Fitting a nanobody to an acidic patch and an exposed strand

This site poses a mixed chemical problem. Acidic side chains, which are costly to take out of water without a polar partner, lie beside a strand that exposes both backbone groups and hydrophobic surface. The target is a FeGP cofactor biosynthesis family protein from Methanobrevibacter sp., and the binder is a nanobody. All structures and binding effects described here are computed predictions, not laboratory measurements.

Target sequence: MYENIQLKHTLNDIVNLAEGNTIALHGGRFISWVIASKLDKHVDEIIISDVDKWVLDNAVENLQGALDATIIGEVDDKKAASDADFSIASSTMIPIKENILKKVPNALTIV

Starting nanobody: DVQLQASGGGSVQAGGSLRLSCVASQNIAIFSSLGWYRQVPGSQRERVALILKGKIKYAGSVEGRFTISRDNAKNSIYLQMNNLKPEDSAVYYCRAAYSRIYWGQGTQVTVSS

Co-folded model of the target and the binder:
């Protein structure tokens, strides 16, 4: 399948493309919570990844209580990607997004 | 921490059956995702069967032939595999997930022609 495609996607585009049963969201901050809420009824499992364990645990706890999908935490972006059907680089901050894409080059990005 | 121990693999002829078992070190009722995955060397691990909050899903290649089930009293999940084919040969892993993913060690299934 795809390699080196860095397509920008709207949130609705990602919902339409989410045929996968398990999605990785790379980033445990506010924007990932919004994305997870939008994906909730469309995916089975959401893996949130963030190197900051406190941010990660907080995200998982809050989303697990609010959403129907199974919310899973993983500190390692590469492990999260390998356990998912596809990945989303969910940071709007360019340096953080670029660092995610170095680890997970096939991650989808959101405009 | 949760430990999962998979067993029940072996060698069978095509058309045969096997039943895989996976015993958890803790109460499996707490997991919202319980499943079986398989991996052939050189390939990615693929989902075979999943119990997700009471819903059951199968890979298309095994639907109608495999049945996933659970027994909360025994802290166990099972995979009944009927009408086995050579392409079902793989290492099978059980997986349990709630805030984190836990994997078993795997059990080899080999189906000969």
């Amino acid at each position: 399948m795809y390699e080196n495609i860095q397509l920008k996607h709207t949130l609705n585009d990602i919902v339409n493309l989410a045929e996968g049963n398990t999605i990785a969201l790379h980033g445990g901050r506010f924007i990932s919570w919004v994305i997870a809420s939008k994906l909730d009824k469309h995916v089975d499992e959401i893996i949130i990844s963030d190197v900051d364990k406190w941010v990660l645990d907080n995200a998982v706890e809050n989303l697990q209580g609010a959403l129907d999908a199974t919310i899973i935490g993983e500190v390692d972006d590469k492990k999260a990607a390998s356990d998912a059907d596809f990945s989303i680089a969910s940071s709007t901050m360019i340096p953080i997004k670029e660092n995610i894409l170095k680890k997970v080059p096939n991650a989808l990005t959101i405009v | 921490d949760v430990q999962l121990q998979a067993s029940g693999g072996g060698s069978v002829q095509a058309g045969g059956s096997l039943r895989l078992s996976c015993v958890a070190s803790q109460n499996i009722a707490i997991f919202s995702s319980l499943g079986w995955y398989r991996q052939v060397p050189g390939s990615q691990r693929e989902r075979v069967a999943l119990i997700l909050k009471g819903k059951i899903k199968y890979a298309g290649s095994v639907e109608g032939r495999f049945t996933i089930s659970r027994d909360n009293a025994k802290n166990s999940i099972y995979l009944q595999m009927n009408n086995l084919k050579p392409e079902d040969s793989a290492v099978y892993y059980c997986r349990a997930a709630y805030s984190r993913i836990y994997w078993g060690q795997g059990t080899q299934v080999t189906v000969s022609s």

Numbering runs sequentially along each chain and follows no antibody scheme. At the start, binder Arg47 in the framework and Lys57 in the CDR2 loop form salt bridges with target Asp44. Binder Ser33 in CDR1 and Arg95 in CDR3 engage target Glu45, and CDR3 continues along the target strand carrying Ile72 and Gly73. Each candidate is made from the running best, initially this design, and compared with it.

The first candidate changes binder leucine 52 to lysine and arginine 100 to asparagine. The leucine rests against target Asp44, while the arginine grazes Ile72 and Gly73. The modelled interface deteriorates sharply, and no reliable pose emerges. Lysine seems a natural partner for aspartate, and there are no contacts to explain the loss.

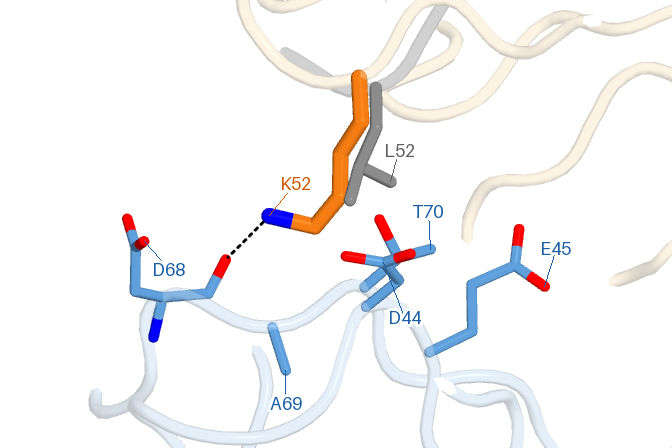
Leucine 52 to lysine near target Asp44 and Asp68, with the old side chain gray, the new one orange and target residues blue. In every panel, a dashed line is a polar contact in that particular model; a bond that most other predictions lack is treated as absent in the text.

Next come leucine 52 to valine, beside target Asp44, and serine 99 to glycine, where the backbone hydrogen-bonds to that of target Gly73. The predicted effect is neutral, and the starting design stays. Both contacts survive, plausibly because valine resembles leucine and a backbone bond needs no side chain.

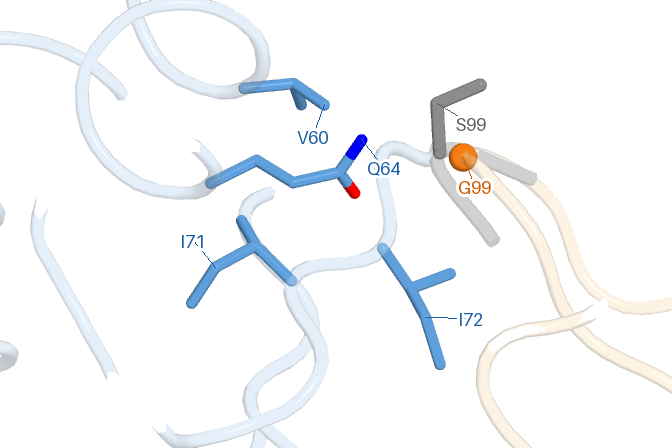
Serine 99 to glycine near target Val60, Gln64 and Ile71.

Lysine 57 to tyrosine is paired with tyrosine 98 to leucine. The lysine bridges to target Asp44, and the tyrosine lies against Gln64 on a target helix. The predicted effect is strongly negative, with no dependable pose. Losing either the charge or the aromatic ring could be responsible.

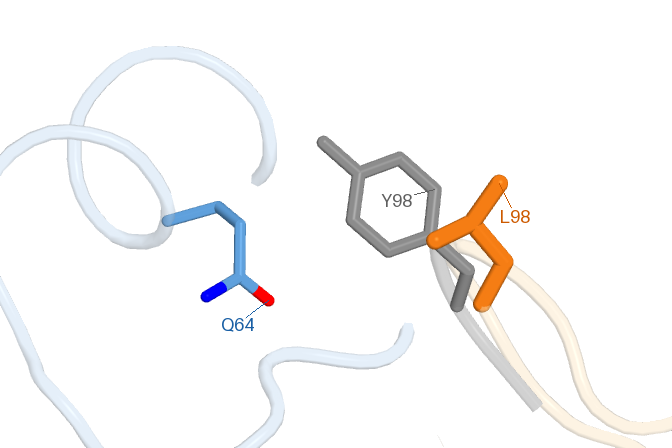
Tyrosine 98 to leucine beside target Gln64.

Another candidate combines serine 33 to leucine, alanine 97 to glycine and tyrosine 98 to phenylalanine. The old residues meet target Glu45, Ile72 and Gln64, respectively. The modelled interface deteriorates greatly, leaving the binder's placement uncertain. Leucine cannot supply serine's hydrogen bond and glycine may loosen CDR3, but these effects cannot be separated.

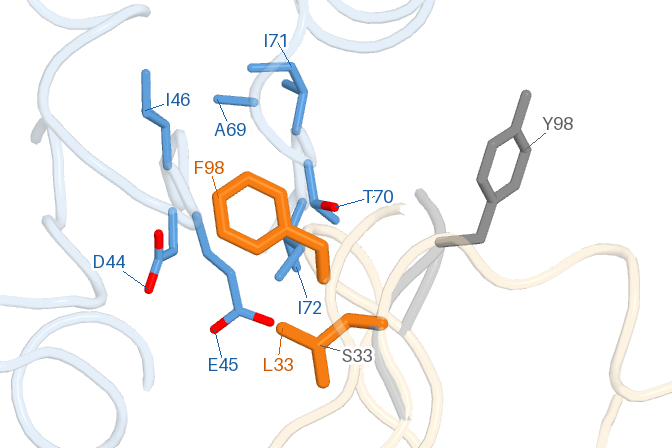
Tyrosine 98 to phenylalanine and serine 33 to leucine, laid onto the earlier pose near target Glu45 and Thr70.

Serine 32 to asparagine comes with leucine 52 to arginine and lysine 57 to arginine. The serine hydrogen-bonds to target Thr70, and the other two contact Asp44. The modelled interface improves, and all three replacements enter the running best. Binder Arg52 now forms salt bridges with target Asp44 and Asp68 and hydrogen-bonds to both backbones. Binder Arg57 keeps its bridge and reaches target Gly20, while the asparagine rests on Thr70. Arginine's broad, charged tip can serve several acceptors at once, which makes position 52 a likely contributor, though it is not isolated.

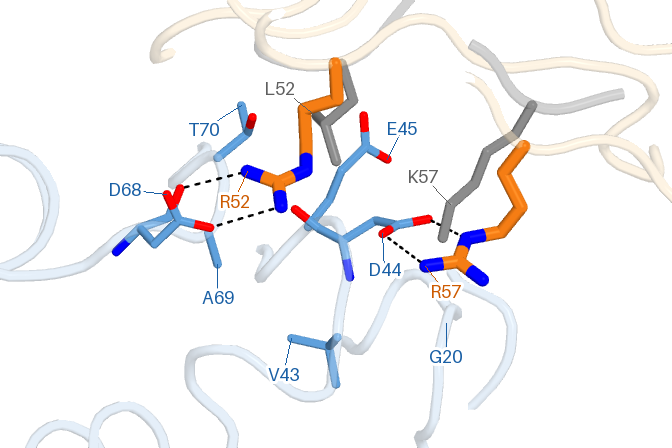
Leucine 52 to arginine and lysine 57 to arginine near target Gly20, Asp44 and Asp68.

In CDR3, arginine 100 to glutamate accompanies isoleucine 101 to leucine. The arginine only brushes target Ile72, whereas the isoleucine sits against Ile47, Ile72 and Asp83. The predicted effect is positive, and both are carried forward. The glutamate remains peripheral, and the leucine keeps Ile72 and Asp83. Elsewhere, binder Asn32 takes over from Ser33 in hydrogen-bonding to target Thr70, and binder Arg47 gains a bond to target Thr22. The local contacts explain little, so a subtle reseating may be involved.

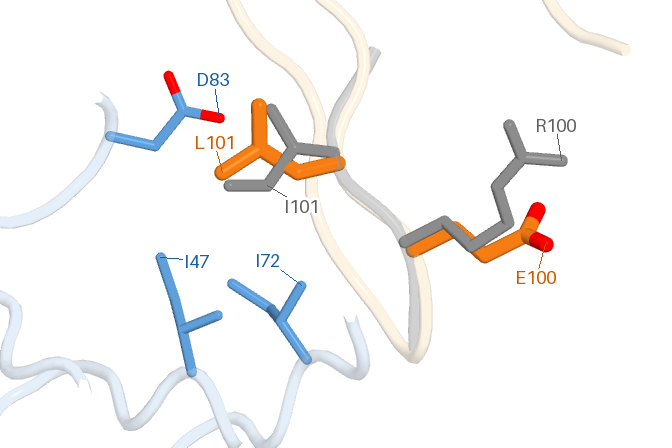
Isoleucine 101 to leucine and arginine 100 to glutamate near target Ile47, Ile72 and Asp83.

The next replacements are arginine 57 to glycine, alanine 97 to threonine and tyrosine 98 to tryptophan, at contacts with target Asp44, Ile72 and Gln64, respectively. A large deterioration of the modelled interface follows, with no trustworthy pose. Glycine gives up a salt bridge, and the larger CDR3 residues may crowd the strand.

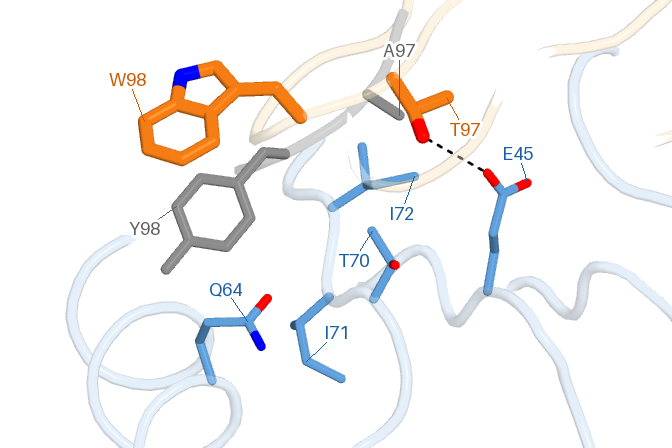
Alanine 97 to threonine and tyrosine 98 to tryptophan near target Gln64 and Ile72.

Arginine 52 to phenylalanine joins tyrosine 98 to leucine and serine 99 to arginine. The old arginine spans target Asp44 and Asp68, the tyrosine touches Gln64, and the serine bonds to Gln64 and the strand backbone. The predicted effect is negative. Phenylalanine merely leans on Asp44, and leucine makes only glancing contact. Binder Arg99 reaches target Val60 and the Asp57 backbone, apparently too little compensation for the lost bridges and bonds.

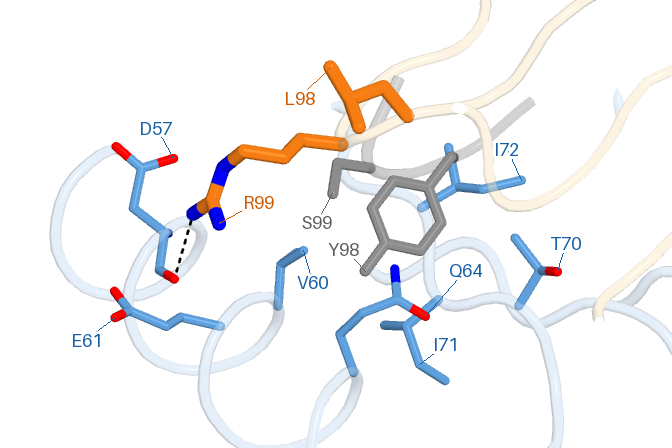
Serine 99 to arginine and tyrosine 98 to leucine near target Asp57, Val60 and Gln64.

A related candidate takes arginine 52 to isoleucine and tyrosine 98 to leucine, again altering the partners of the two target aspartates and Gln64. Here the modelled interface deteriorates severely. Isoleucine lies against target Asp44 and Glu45, and leucine skims the strand. Covering acids with hydrocarbon probably displaces water while offering no hydrogen bonds in return.

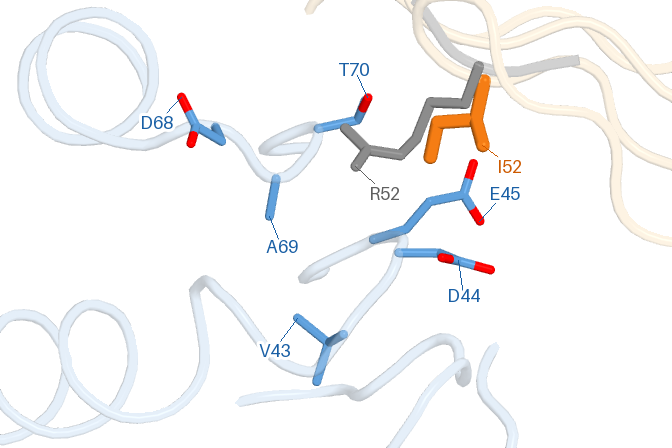
Arginine 52 to isoleucine among target Asp44, Glu45 and Asp68.

Serine 33 to asparagine, tyrosine 98 to leucine and leucine 101 to phenylalanine are tried together. The serine bonds to target Glu45, the tyrosine meets Gln64, and the leucine touches Ile72 and Asp83. The predicted effect is heavily negative, and the pose is unresolved. Added bulk at 33 or 101 may fit poorly, though the missing tyrosine could also matter.

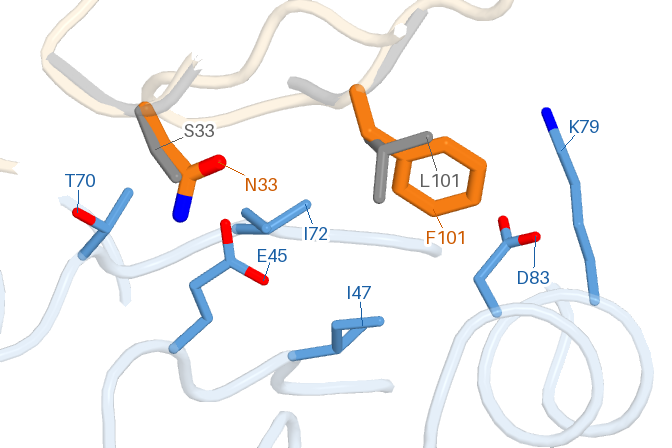
Leucine 101 to phenylalanine and serine 33 to asparagine, laid onto the earlier pose near target Glu45, Ile72 and Asp83.

The following candidate has lysine 53 to arginine, tyrosine 98 to histidine and leucine 101 to methionine. The lysine bridges to target Asp68, while the others cover Gln64 and the Ile72 patch. The modelled interface deteriorates. All three new residues keep their partners, so the local contacts do not explain this. Hydrogen bonds lost elsewhere, including binder Arg47 to target Thr22 and binder Trp103 to target Asp83, may contribute.

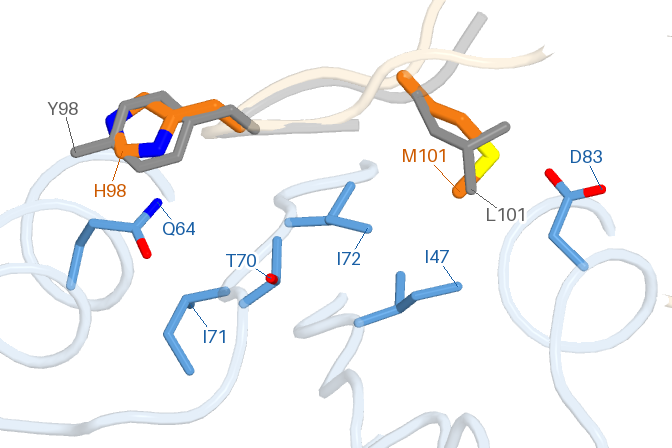
Leucine 101 to methionine and tyrosine 98 to histidine near target Ile47, Gln64 and Ile72.

Asparagine 32 to histidine is combined with arginine 52 to glycine and alanine 97 to histidine. The old residues contact target Thr70, the aspartate pair and Ile72, respectively. The predicted effect is very negative, and the binder finds no convincing placement. Lost salt bridges at 52 and crowding at 97 are both plausible causes.

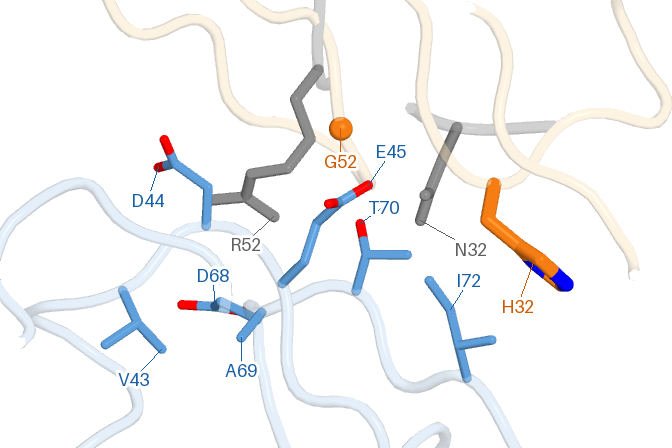
Arginine 52 to glycine and asparagine 32 to histidine near target Asp44, Asp68 and Thr70.

Then come arginine 52 to valine, arginine 57 to lysine and serine 99 to glycine. Both arginines bridge to target Asp44, and the serine bonds to Gln64, Ile71 and Gly73. The modelled interface deteriorates steeply. Lysine retains its bridge, but valine hardly reaches the target and glycine keeps only the Gly73 bond. The same valine and glycine are neutral in the starting design, probably because the residues they replace there have less to lose.

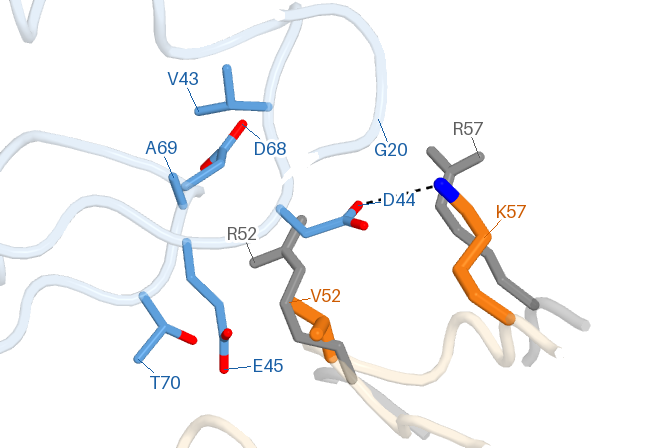
Arginine 52 to valine and arginine 57 to lysine near target Asp44 and Asp68.

Alanine 97 to threonine and serine 99 to isoleucine alter a contact with target Ile72 and the bonds to Gln64 and the strand. The predicted effect is strongly negative, without a credible pose. Both new side chains branch close to the backbone and may obstruct its approach to the strand.

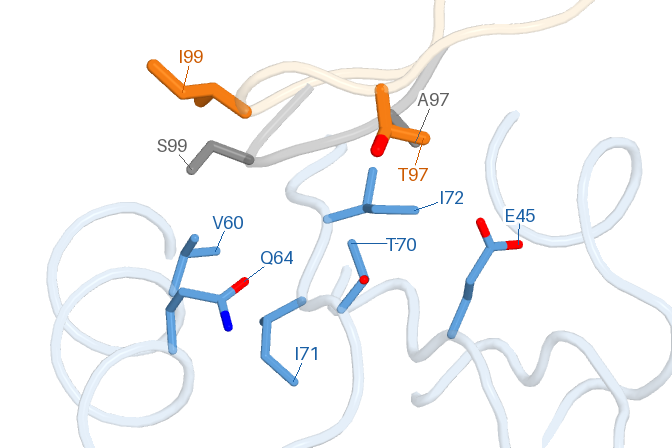
Serine 99 to isoleucine and alanine 97 to threonine near target Gln64, Ile71 and Ile72.

Alanine 97 to glutamine and leucine 101 to glutamine replace two residues that rest on target Ile72. The modelled interface deteriorates greatly, and its geometry is uncertain. Polar amides are probably poor companions for this hydrophobic side chain.

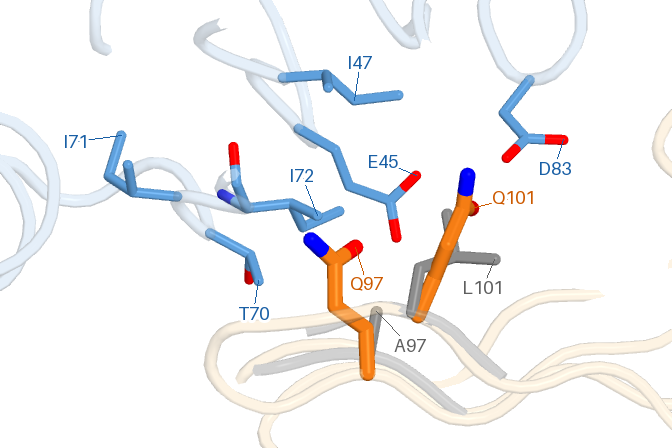
Alanine 97 to glutamine and leucine 101 to glutamine, laid onto the earlier pose near target Ile47 and Ile72.

Serine 33 to alanine and arginine 57 to glutamine involve the hydrogen bond to target Glu45 and a salt bridge to Asp44. The predicted effect is negative. Alanine only grazes Glu45 and Thr70, while glutamine hydrogen-bonds to Asp44 without balancing its charge. Weaker pairing with either acid could account for the result.

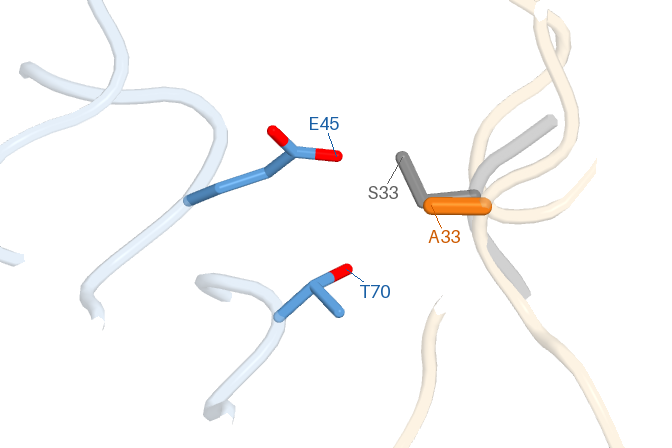
Serine 33 to alanine beside target Glu45 and Thr70.

Asparagine 32 to aspartate comes with leucine 50 to isoleucine and leucine 101 to histidine. The old residues touch target Thr70, Asp44 and the Ile72 patch, respectively. The modelled interface deteriorates sharply. Aspartate keeps Thr70 and histidine adds hydrogen bonds to target Lys79 and Asp83, but isoleucine leaves Asp44, and binder Arg47 and Trp103 lose bonds. Those losses, or the extra negative charge near an acidic surface, may outweigh the gains.

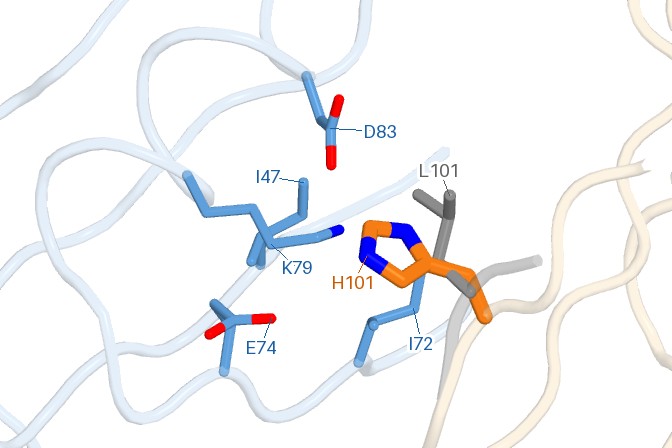
Leucine 101 to histidine near target Ile72, Lys79 and Asp83.

The best design overall carries serine 32 to asparagine, leucine 52 to arginine, lysine 57 to arginine, arginine 100 to glutamate and isoleucine 101 to leucine. Its modelled interface improves greatly on the start and is predicted with moderate confidence.

Final nanobody: DVQLQASGGGSVQAGGSLRLSCVASQNIAIFNSLGWYRQVPGSQRERVALIRKGKIRYAGSVEGRFTISRDNAKNSIYLQMNNLKPEDSAVYYCRAAYSELYWGQGTQVTVSS

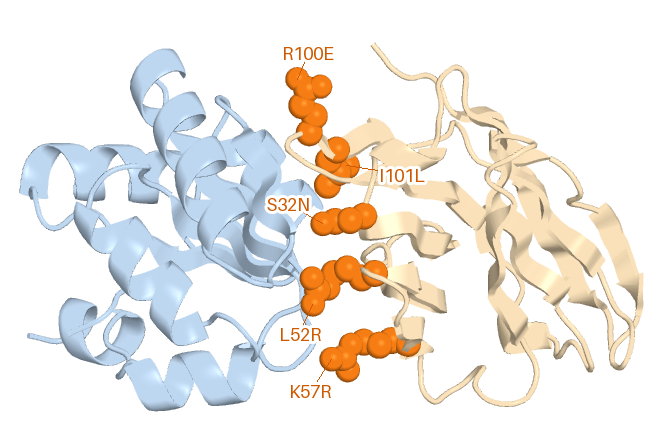
The final complex, with the target pale blue, the binder pale orange and side chains that differ from the start as orange spheres.

The predictions favor positive charge and hydrogen-bond donors over the target's acids. Binder Arg52 spans target Asp44 and Asp68, supported by binder Arg47, Lys53 and Arg57, while binder Ser33 and Arg95 attend to target Glu45. Neutral polar groups complete the network, with binder Asn32 bonding to target Thr70 and binder Trp103 to target Asp83.

Along the strand, they favor a close fit: a small alanine at binder position 97 and an aliphatic leucine at 101 against target Ile72, tyrosine at 98 against Gln64, and serine at 99, bonding to Gln64 while its backbone pairs with the strand. Because replacements always come in groups, these individual preferences remain inferences. The predictions argue against uncharged residues in place of the arginines at 52 and 57, extra bulk at 33 or 97, polar residues at 101, and giving up the tyrosine at 98.